Antibody swaps against a bacterial DUF4242 domain-containing protein

The target, a DUF4242 domain-containing protein: MPRYLIERDLPGAANLTTEDLAKIARTSNDAVASLGVPYTWVTSYVAGDKIYCVHEAQDAETIREHARRGGFPCTLVAEVTNEFGPQTADLMPAR

The starting antibody Fv, its heavy and light chains each numbered sequentially: VH: EVQLVQSGAEVKKPGESLKISCKGSGYVSVFDWIGWVRQMPGKGLEWMGIISLHLEDPRYSPSFQGQVTISADKSITTAYLQWSSLKASDTAMYYCARVDHVYGPWALALWGQGTLVTVSS VL: DIVMTQTPLSSPVTLGQPASISCRSSQSLQQFDGVNMLSWLQQRPGQPPRLLIYEASNRFSGVPDRFSGSGAGTDFTLKISRVEAEDVGVYYCMQTYNFLITFGGGTKVEIK

The two are predicted to dock like this:
Amino acid sequence: MPRYLIERDLPGAANLTTEDLAKIARTSNDAVASLGVPYTWVTSYVAGDKIYCVHEAQDAETIREHARRGGFPCTLVAEVTNEFGPQTADLMPAR
Amino acid sequence: EVQLVQSGAEVKKPGESLKISCKGSGYVSVFDWIGWVRQMPGKGLEWMGIISLHLEDPRYSPSFQGQVTISADKSITTAYLQWSSLKASDTAMYYCARVDHVYGPWALALWGQGTLVTVSS
Amino acid sequence: DIVMTQTPLSSPVTLGQPASISCRSSQSLQQFDGVNMLSWLQQRPGQPPRLLIYEASNRFSGVPDRFSGSGAGTDFTLKISRVEAEDVGVYYCMQTYNFLITFGGGTKVEIK
Repeated sequence: MPRYLIERDLPGAANLTTEDLAKIARTSNDAVASLGVPYTWVTSYVAGDKIYCVHEAQDAETIREHARRGGFPCTLVAEVTNEFGPQTADLMPAR
Repeated sequence: EVQLVQSGAEVKKPGESLKISCKGSGYVSVFDWIGWVRQMPGKGLEWMGIISLHLEDPRYSPSFQGQVTISADKSITTAYLQWSSLKASDTAMYYCARVDHVYGPWALALWGQGTLVTVSS
Repeated sequence: DIVMTQTPLSSPVTLGQPASISCRSSQSLQQFDGVNMLSWLQQRPGQPPRLLIYEASNRFSGVPDRFSGSGAGTDFTLKISRVEAEDVGVYYCMQTYNFLITFGGGTKVEIK
């Protein structure tokens, strides 16, 4: 399944408590279960006034439907076309 | 039932303070936002700012930063718009609107009835 | 700030005739997935605004099908196929690309 990066504008997100995050997670899990299609919530990051989520779904519309069911802001939805990290350097032998 | 009920019309003099309210109903979630919109007589709509009802944390349009105070009391699902010193140019209709992300981000699906503020000598 | 420019300022129309309202944004309102963050509001005389169209082309609940929205990117149109007396009022486009919402200047629809 395609992987998506989602940006959510949530002014004040840095002040969300652990209890708040637990409620958000429960809402997200309930929304996922309600979709009736394959869907994976991979992880989410709270940074400043934003939440960045990584989900896997068949298309961007499914990502937006999850957001509608959960009442989540969904301000950017972009398919992840590449991922790389420190070990990616090992794919190009030193010359 | 979801409604936004605003406080009644106000007639004030320049230099006076004022706090108007916007009361919603129903459950307050971490995604509940109230926005304030100004409409000066015979003019269009102006976005003033928003507040998270849950976090009680406002954000302002640049034009209104420092000009008004937006606050909330989540225990009664109420947002407020407040002036410390009114000017005649503050004469306008003030609307609140509740965001509903079902209709896209920041969609203003529910509007209060408006509060007319008149500031004159 | 995203500037929203609406034309015309006034649209006098004969009952039963079409009306068309244009809205242009200073930057694209289209997200990577093709969704456009543009709404239309209707404000009848003496009433608060109400949501008419969201995401450029979706009618809000209870909105008659004579209202249609179209466009993408920076150029959007609201059409009323057959204007009725109850459609008198001011129409605003509204961008919700981010929480710094901005409105068009408004278009007054009136019966001539």

All structures and binding changes here are computed rather than measured, and reflect how a prediction model judges each variant's interface.

Q: What does heavy E56G do in the first round?

A: Predicted binding stays about level, so the starting design stands. Neither glutamate nor glycine at this CDR-H2 position holds a lasting contact with the target, though neighboring heavy Asp57 gains a hydrogen bond to the backbone of target Gly12.

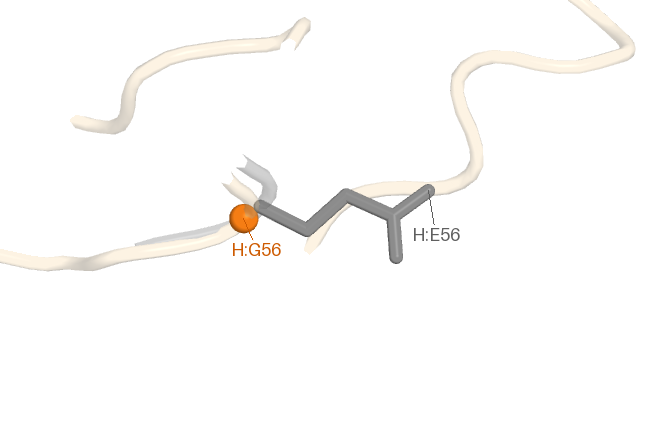
Heavy E56G, with no target residue close enough to draw; close-ups show the old side chain in gray, the new in orange and target residues in blue. Here and below, any dashes link polar atoms that lie close in one sampled model; the text follows the consensus of the predictions, so the two can differ.

Q: How does light D33N fare?

A: It is predicted to weaken binding greatly. Light Asp33, in CDR-L1, rests against target Ala60 and forms a salt bridge with target Arg64. Asparagine is similar in size but neutral, and with it the antibody cannot be placed reliably, which suggests that the charge matters.

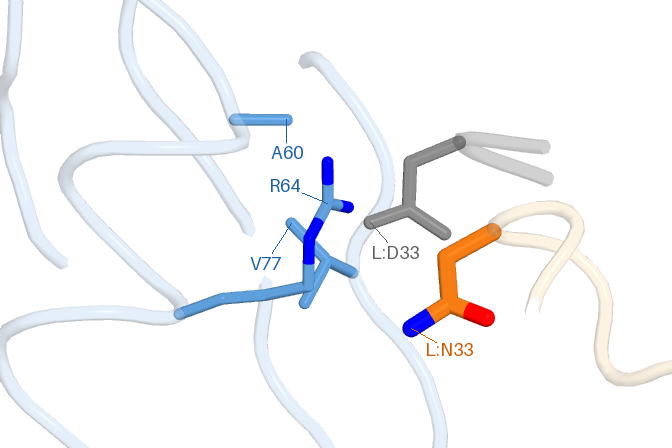
Light D33N beside target Ala60, Arg64 and Val77.

Q: What about light F32P, next door?

A: The calculation favors it, making this the best design so far. Proline touches target Leu76 and Ala78, as phenylalanine did. Light Gln31 now leans on target Thr75, and light Asp33 trades packing against target Arg64 for Val77 while keeping its salt bridge. Proline may shape the loop to suit this target strand.

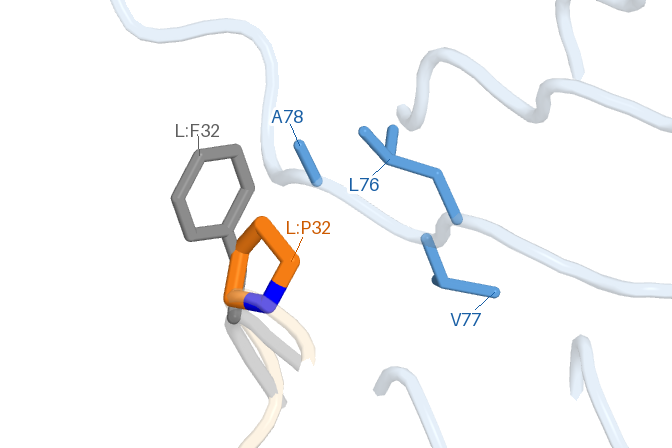
Light F32P with target Leu76, Val77 and Ala78.

Q: What happens with heavy V102P?

A: It comes out far behind in the prediction. Heavy Val102, in CDR-H3, only grazes target Arg68, so its contacts do not explain why the variant has no dependable placement. Proline may distort the loop's backbone.

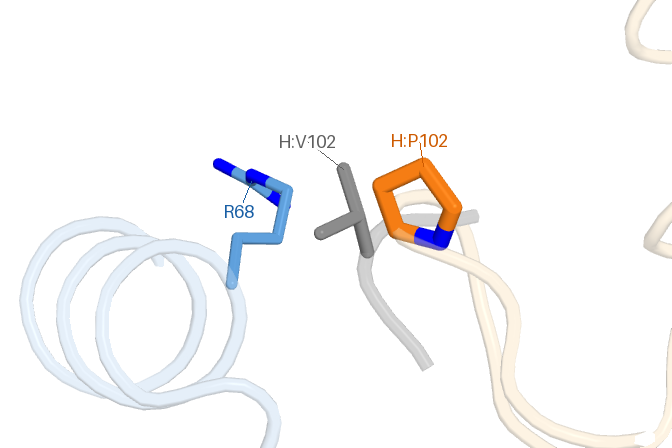
Heavy V102P near target Arg68.

Q: How does light Y97R compare?

A: The prediction hardly moves, and the swap is not kept. Either side chain at this CDR-L3 position merely brushes target Thr75. Light Gln31 stops packing against that threonine, at no evident cost.

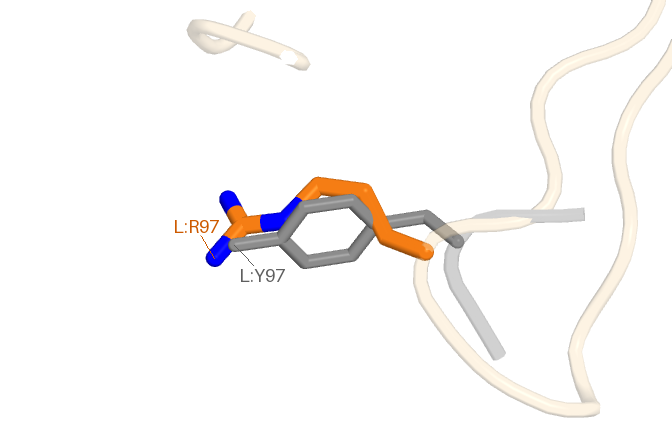
Light Y97R, with no target residue near enough to show.

Q: What follows from heavy V30R?

A: The calculation strongly disfavors it. Heavy Val30, in CDR-H1, sits against Asp20 and Ile24 on a target helix. The variant yields no trustworthy arrangement to inspect, but a long, charged arginine probably fits poorly where a compact, nonpolar side chain meets isoleucine.

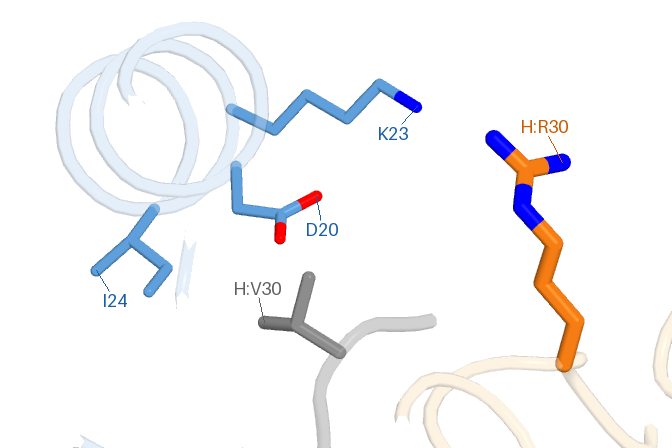
Heavy V30R laid onto the earlier design's pose, with target Asp20, Lys23 and Ile24.

Q: Where does light D33W land?

A: It falls far behind in the prediction. Light Asp33 touches target Ala60 and Val77 and pairs with target Arg64, whereas the tryptophan variant finds no convincing position. Bulk may contribute, but loss of the negative charge would account for both this result and that of asparagine.

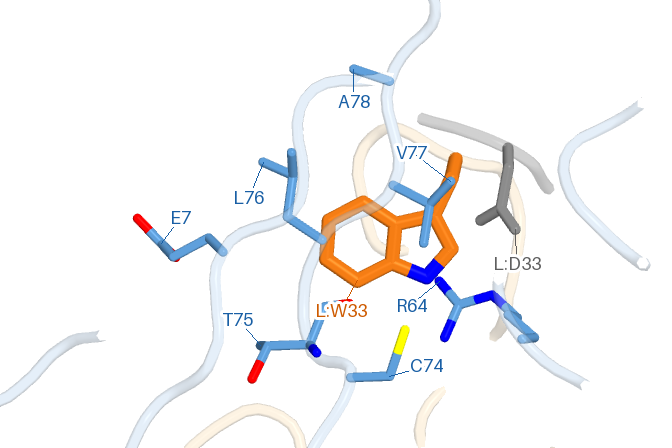
Light D33W laid onto the earlier design's pose, among target residues including Arg64, Leu76 and Val77.

Q: What does heavy W33L+E56G do?

A: The pair is predicted to strengthen binding and joins the best design so far. In CDR-H1, heavy Trp33 lies against target Leu10 and Pro11, while leucine keeps only Pro11. Heavy Leu55 now reaches target Leu10, heavy Phe31 meets target Ile51, and heavy Asp57 rests on target Gly12. Heavy position 56 still has no stable contact. The smaller leucine may let its neighbors settle closer, but it is never tested alone, so the credit belongs to the pair.

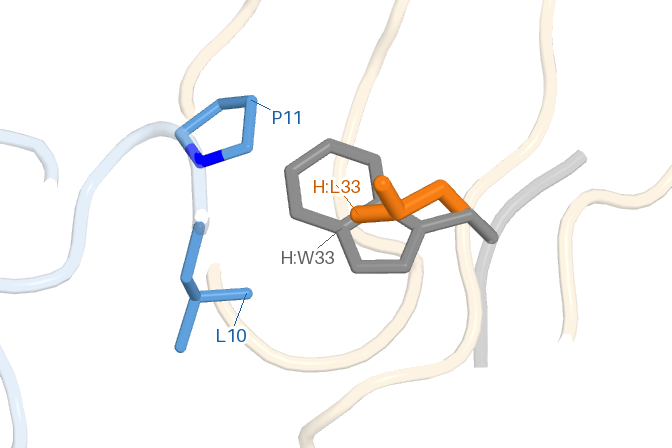
Heavy W33L with target Leu10 and Pro11.

Q: How does heavy H101E+G104Y fare in CDR-H3?

A: A large weakening of binding is predicted. Heavy His101 lies against target Gly71, Phe72 and Pro73; glutamate retains only Pro73 and brings a like charge near target Asp9. Heavy Gly104 skims target Arg68, while tyrosine finds no consistent partner. Heavy Val102 gains packing, but CDR-L1 loses contacts with target Ala60, Leu76 and Ala78. Repulsion is a plausible cause, though this round cannot separate the swaps.

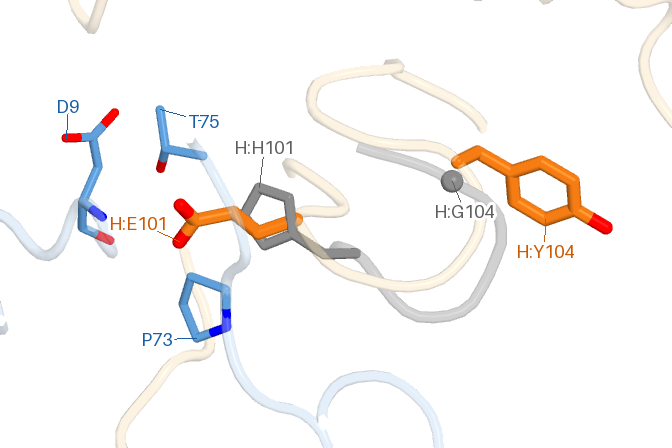
Heavy H101E+G104Y, the old binder laid onto the new pose, with target Asp9, Pro73 and Thr75.

Q: What is the effect of light D33K?

A: It is heavily disfavored by the calculation. Aspartate's salt bridge to target Arg64 disappears, along with its packing against target Ala60 and Val77 and its backbone hydrogen bond to Val77. Lysine, positive like the arginine, scarcely meets it, and light Pro32 loses target Ala78. Every replacement tried here points to a need for negative charge.

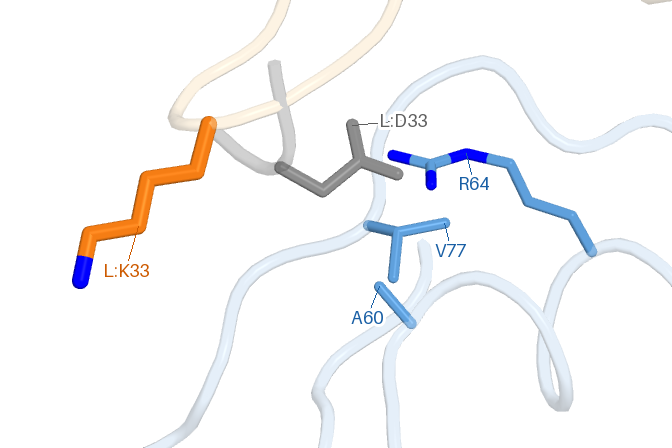
Light D33K beside target Ala60, Arg64 and Val77.

Q: What comes of heavy V102W + light Y97H?

A: Together they come out behind in the prediction. Tryptophan presses on target Arg68, which valine only brushed, and light position 97 stays at the fringe of target Thr75. However, light Gln31 loses target Leu76, and light Asp33 loses its packing and backbone hydrogen bond with target Val77. Those losses may outweigh the new contact, though neither swap can be blamed alone.

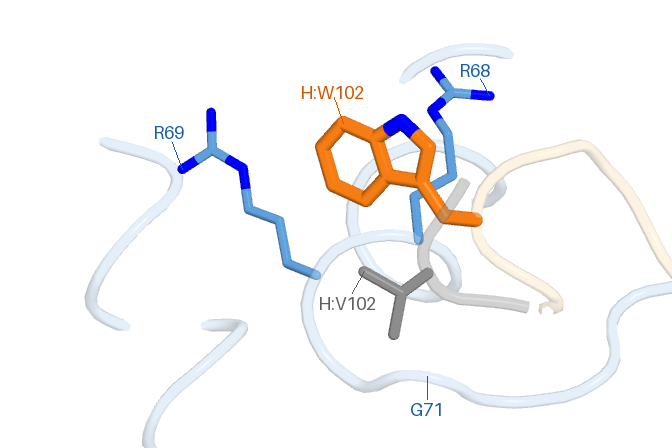
Heavy V102W with target Arg68, Arg69 and Gly71.

Q: How does heavy L55V compare?

A: It is predicted to weaken binding. From CDR-H2, leucine reaches target Leu10, Gly12 and Leu16, while valine touches target Asn15 instead. Heavy Phe31 also loses target Ile51. Valine seems too short for this nonpolar patch.

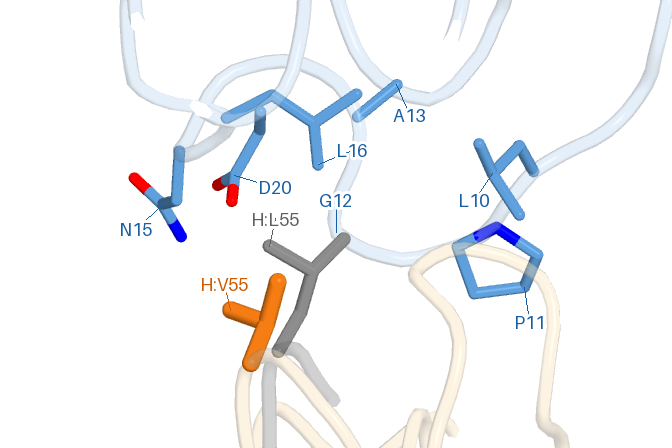
Heavy L55V among target residues including Leu10, Gly12, Asn15 and Leu16.

Q: What about heavy D57A?

A: It comes out ahead in the prediction and becomes the best design so far. This CDR-H2 position shifts its contact from target Gly12 to Pro11. Heavy Arg59 adds a salt bridge to target Asp9, and heavy Val102 and Trp106 settle against target Arg68 and Thr75, respectively, although light Gln31 and Asp33 give up target Leu76 and Val77. Alanine plausibly suits the nonpolar proline ring, and removing the acid may free heavy Arg59 for the target.

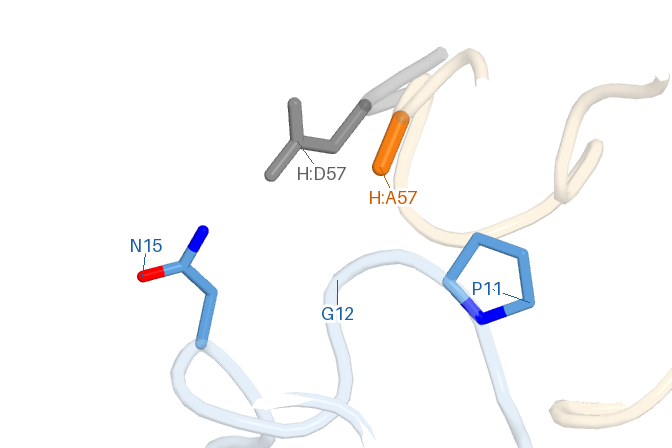
Heavy D57A with target Pro11, Gly12 and Asn15.

Q: What does heavy R59K change?

A: The calculation disfavors it. Arginine at this CDR-H2 position bridges to target Asp9 and Asp49; lysine keeps Asp49 and the contact with target Pro11, but loses Asp9. Light Asp33 regains target Val77 and heavy Pro105 meets target Cys74, while heavy Val102 slips off target Arg68. Arginine's broad charged tip probably spans the two acids better.

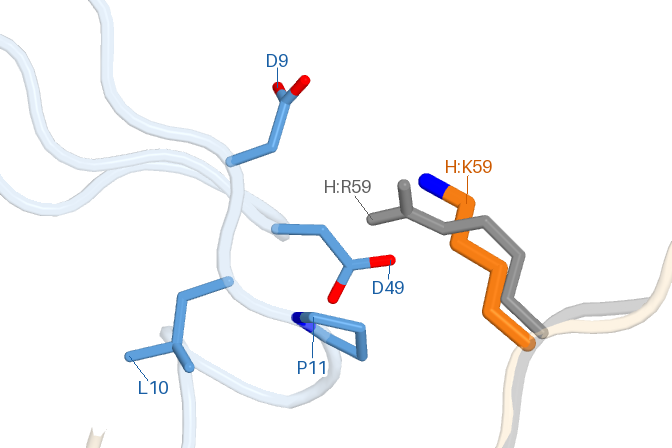
Heavy R59K with target Asp9, Pro11 and Asp49.

Q: How does heavy H101D fare?

A: It is predicted to weaken binding sharply. Aspartate keeps histidine's contacts with target Phe72 and Pro73 but loses Gly71. Heavy Val102 leaves target Arg68, though heavy Arg59 adds packing against target Asp49. With the earlier glutamate variant, this suggests that an acid is a poor substitute for a ring on this nonpolar loop.

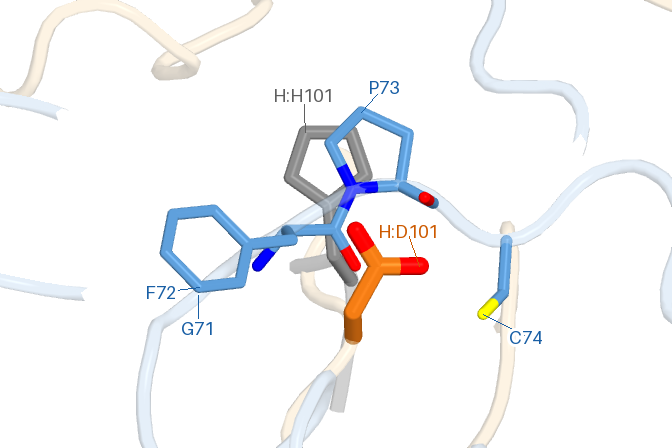
Heavy H101D with target Gly71, Phe72 and Pro73.

The best design overall carries light F32P and heavy W33L+E56G+D57A, and comes out far ahead of the start in the prediction, with a confidently modelled interface: VH: EVQLVQSGAEVKKPGESLKISCKGSGYVSVFDLIGWVRQMPGKGLEWMGIISLHLGAPRYSPSFQGQVTISADKSITTAYLQWSSLKASDTAMYYCARVDHVYGPWALALWGQGTLVTVSS VL: DIVMTQTPLSSPVTLGQPASISCRSSQSLQQPDGVNMLSWLQQRPGQPPRLLIYEASNRFSGVPDRFSGSGAGTDFTLKISRVEAEDVGVYYCMQTYNFLITFGGGTKVEIK

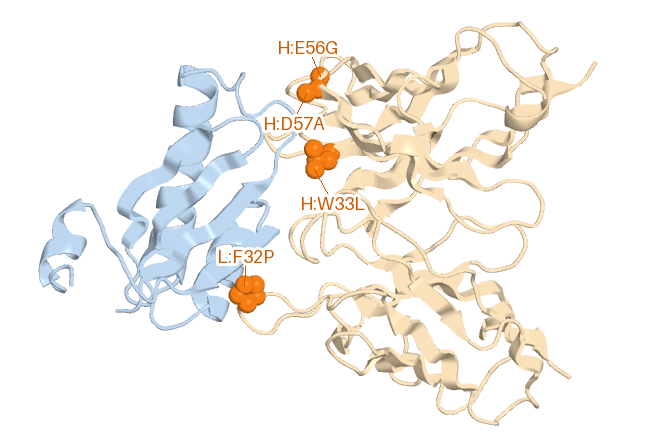
The whole final complex, with the target pale blue, the binder pale orange and side chains that differ from the start as orange spheres.

Against this target, the predictions favor two charged anchors: aspartate at light 33 facing target Arg64, and arginine at heavy 59 spanning target Asp9 and Asp49. They also favor a compact valine at heavy 30 against target Ile24, leucine's reach at heavy 55 toward target Leu10 and Leu16, and histidine at heavy 101 over target Gly71 to Pro73. Heavy Phe31, His54 and Trp106 and light Gln31 also carry the modelled interface, but are never varied.

Smaller side chains are favored in places: proline at light 32 along the target strand, alanine at heavy 57 by target Pro11, and leucine at heavy 33 together with glycine at heavy 56. The predictions argue against removing the charge at light 33, shortening heavy 55, or placing arginine at heavy 30, lysine at heavy 59, an acid at heavy 101 or proline at heavy 102.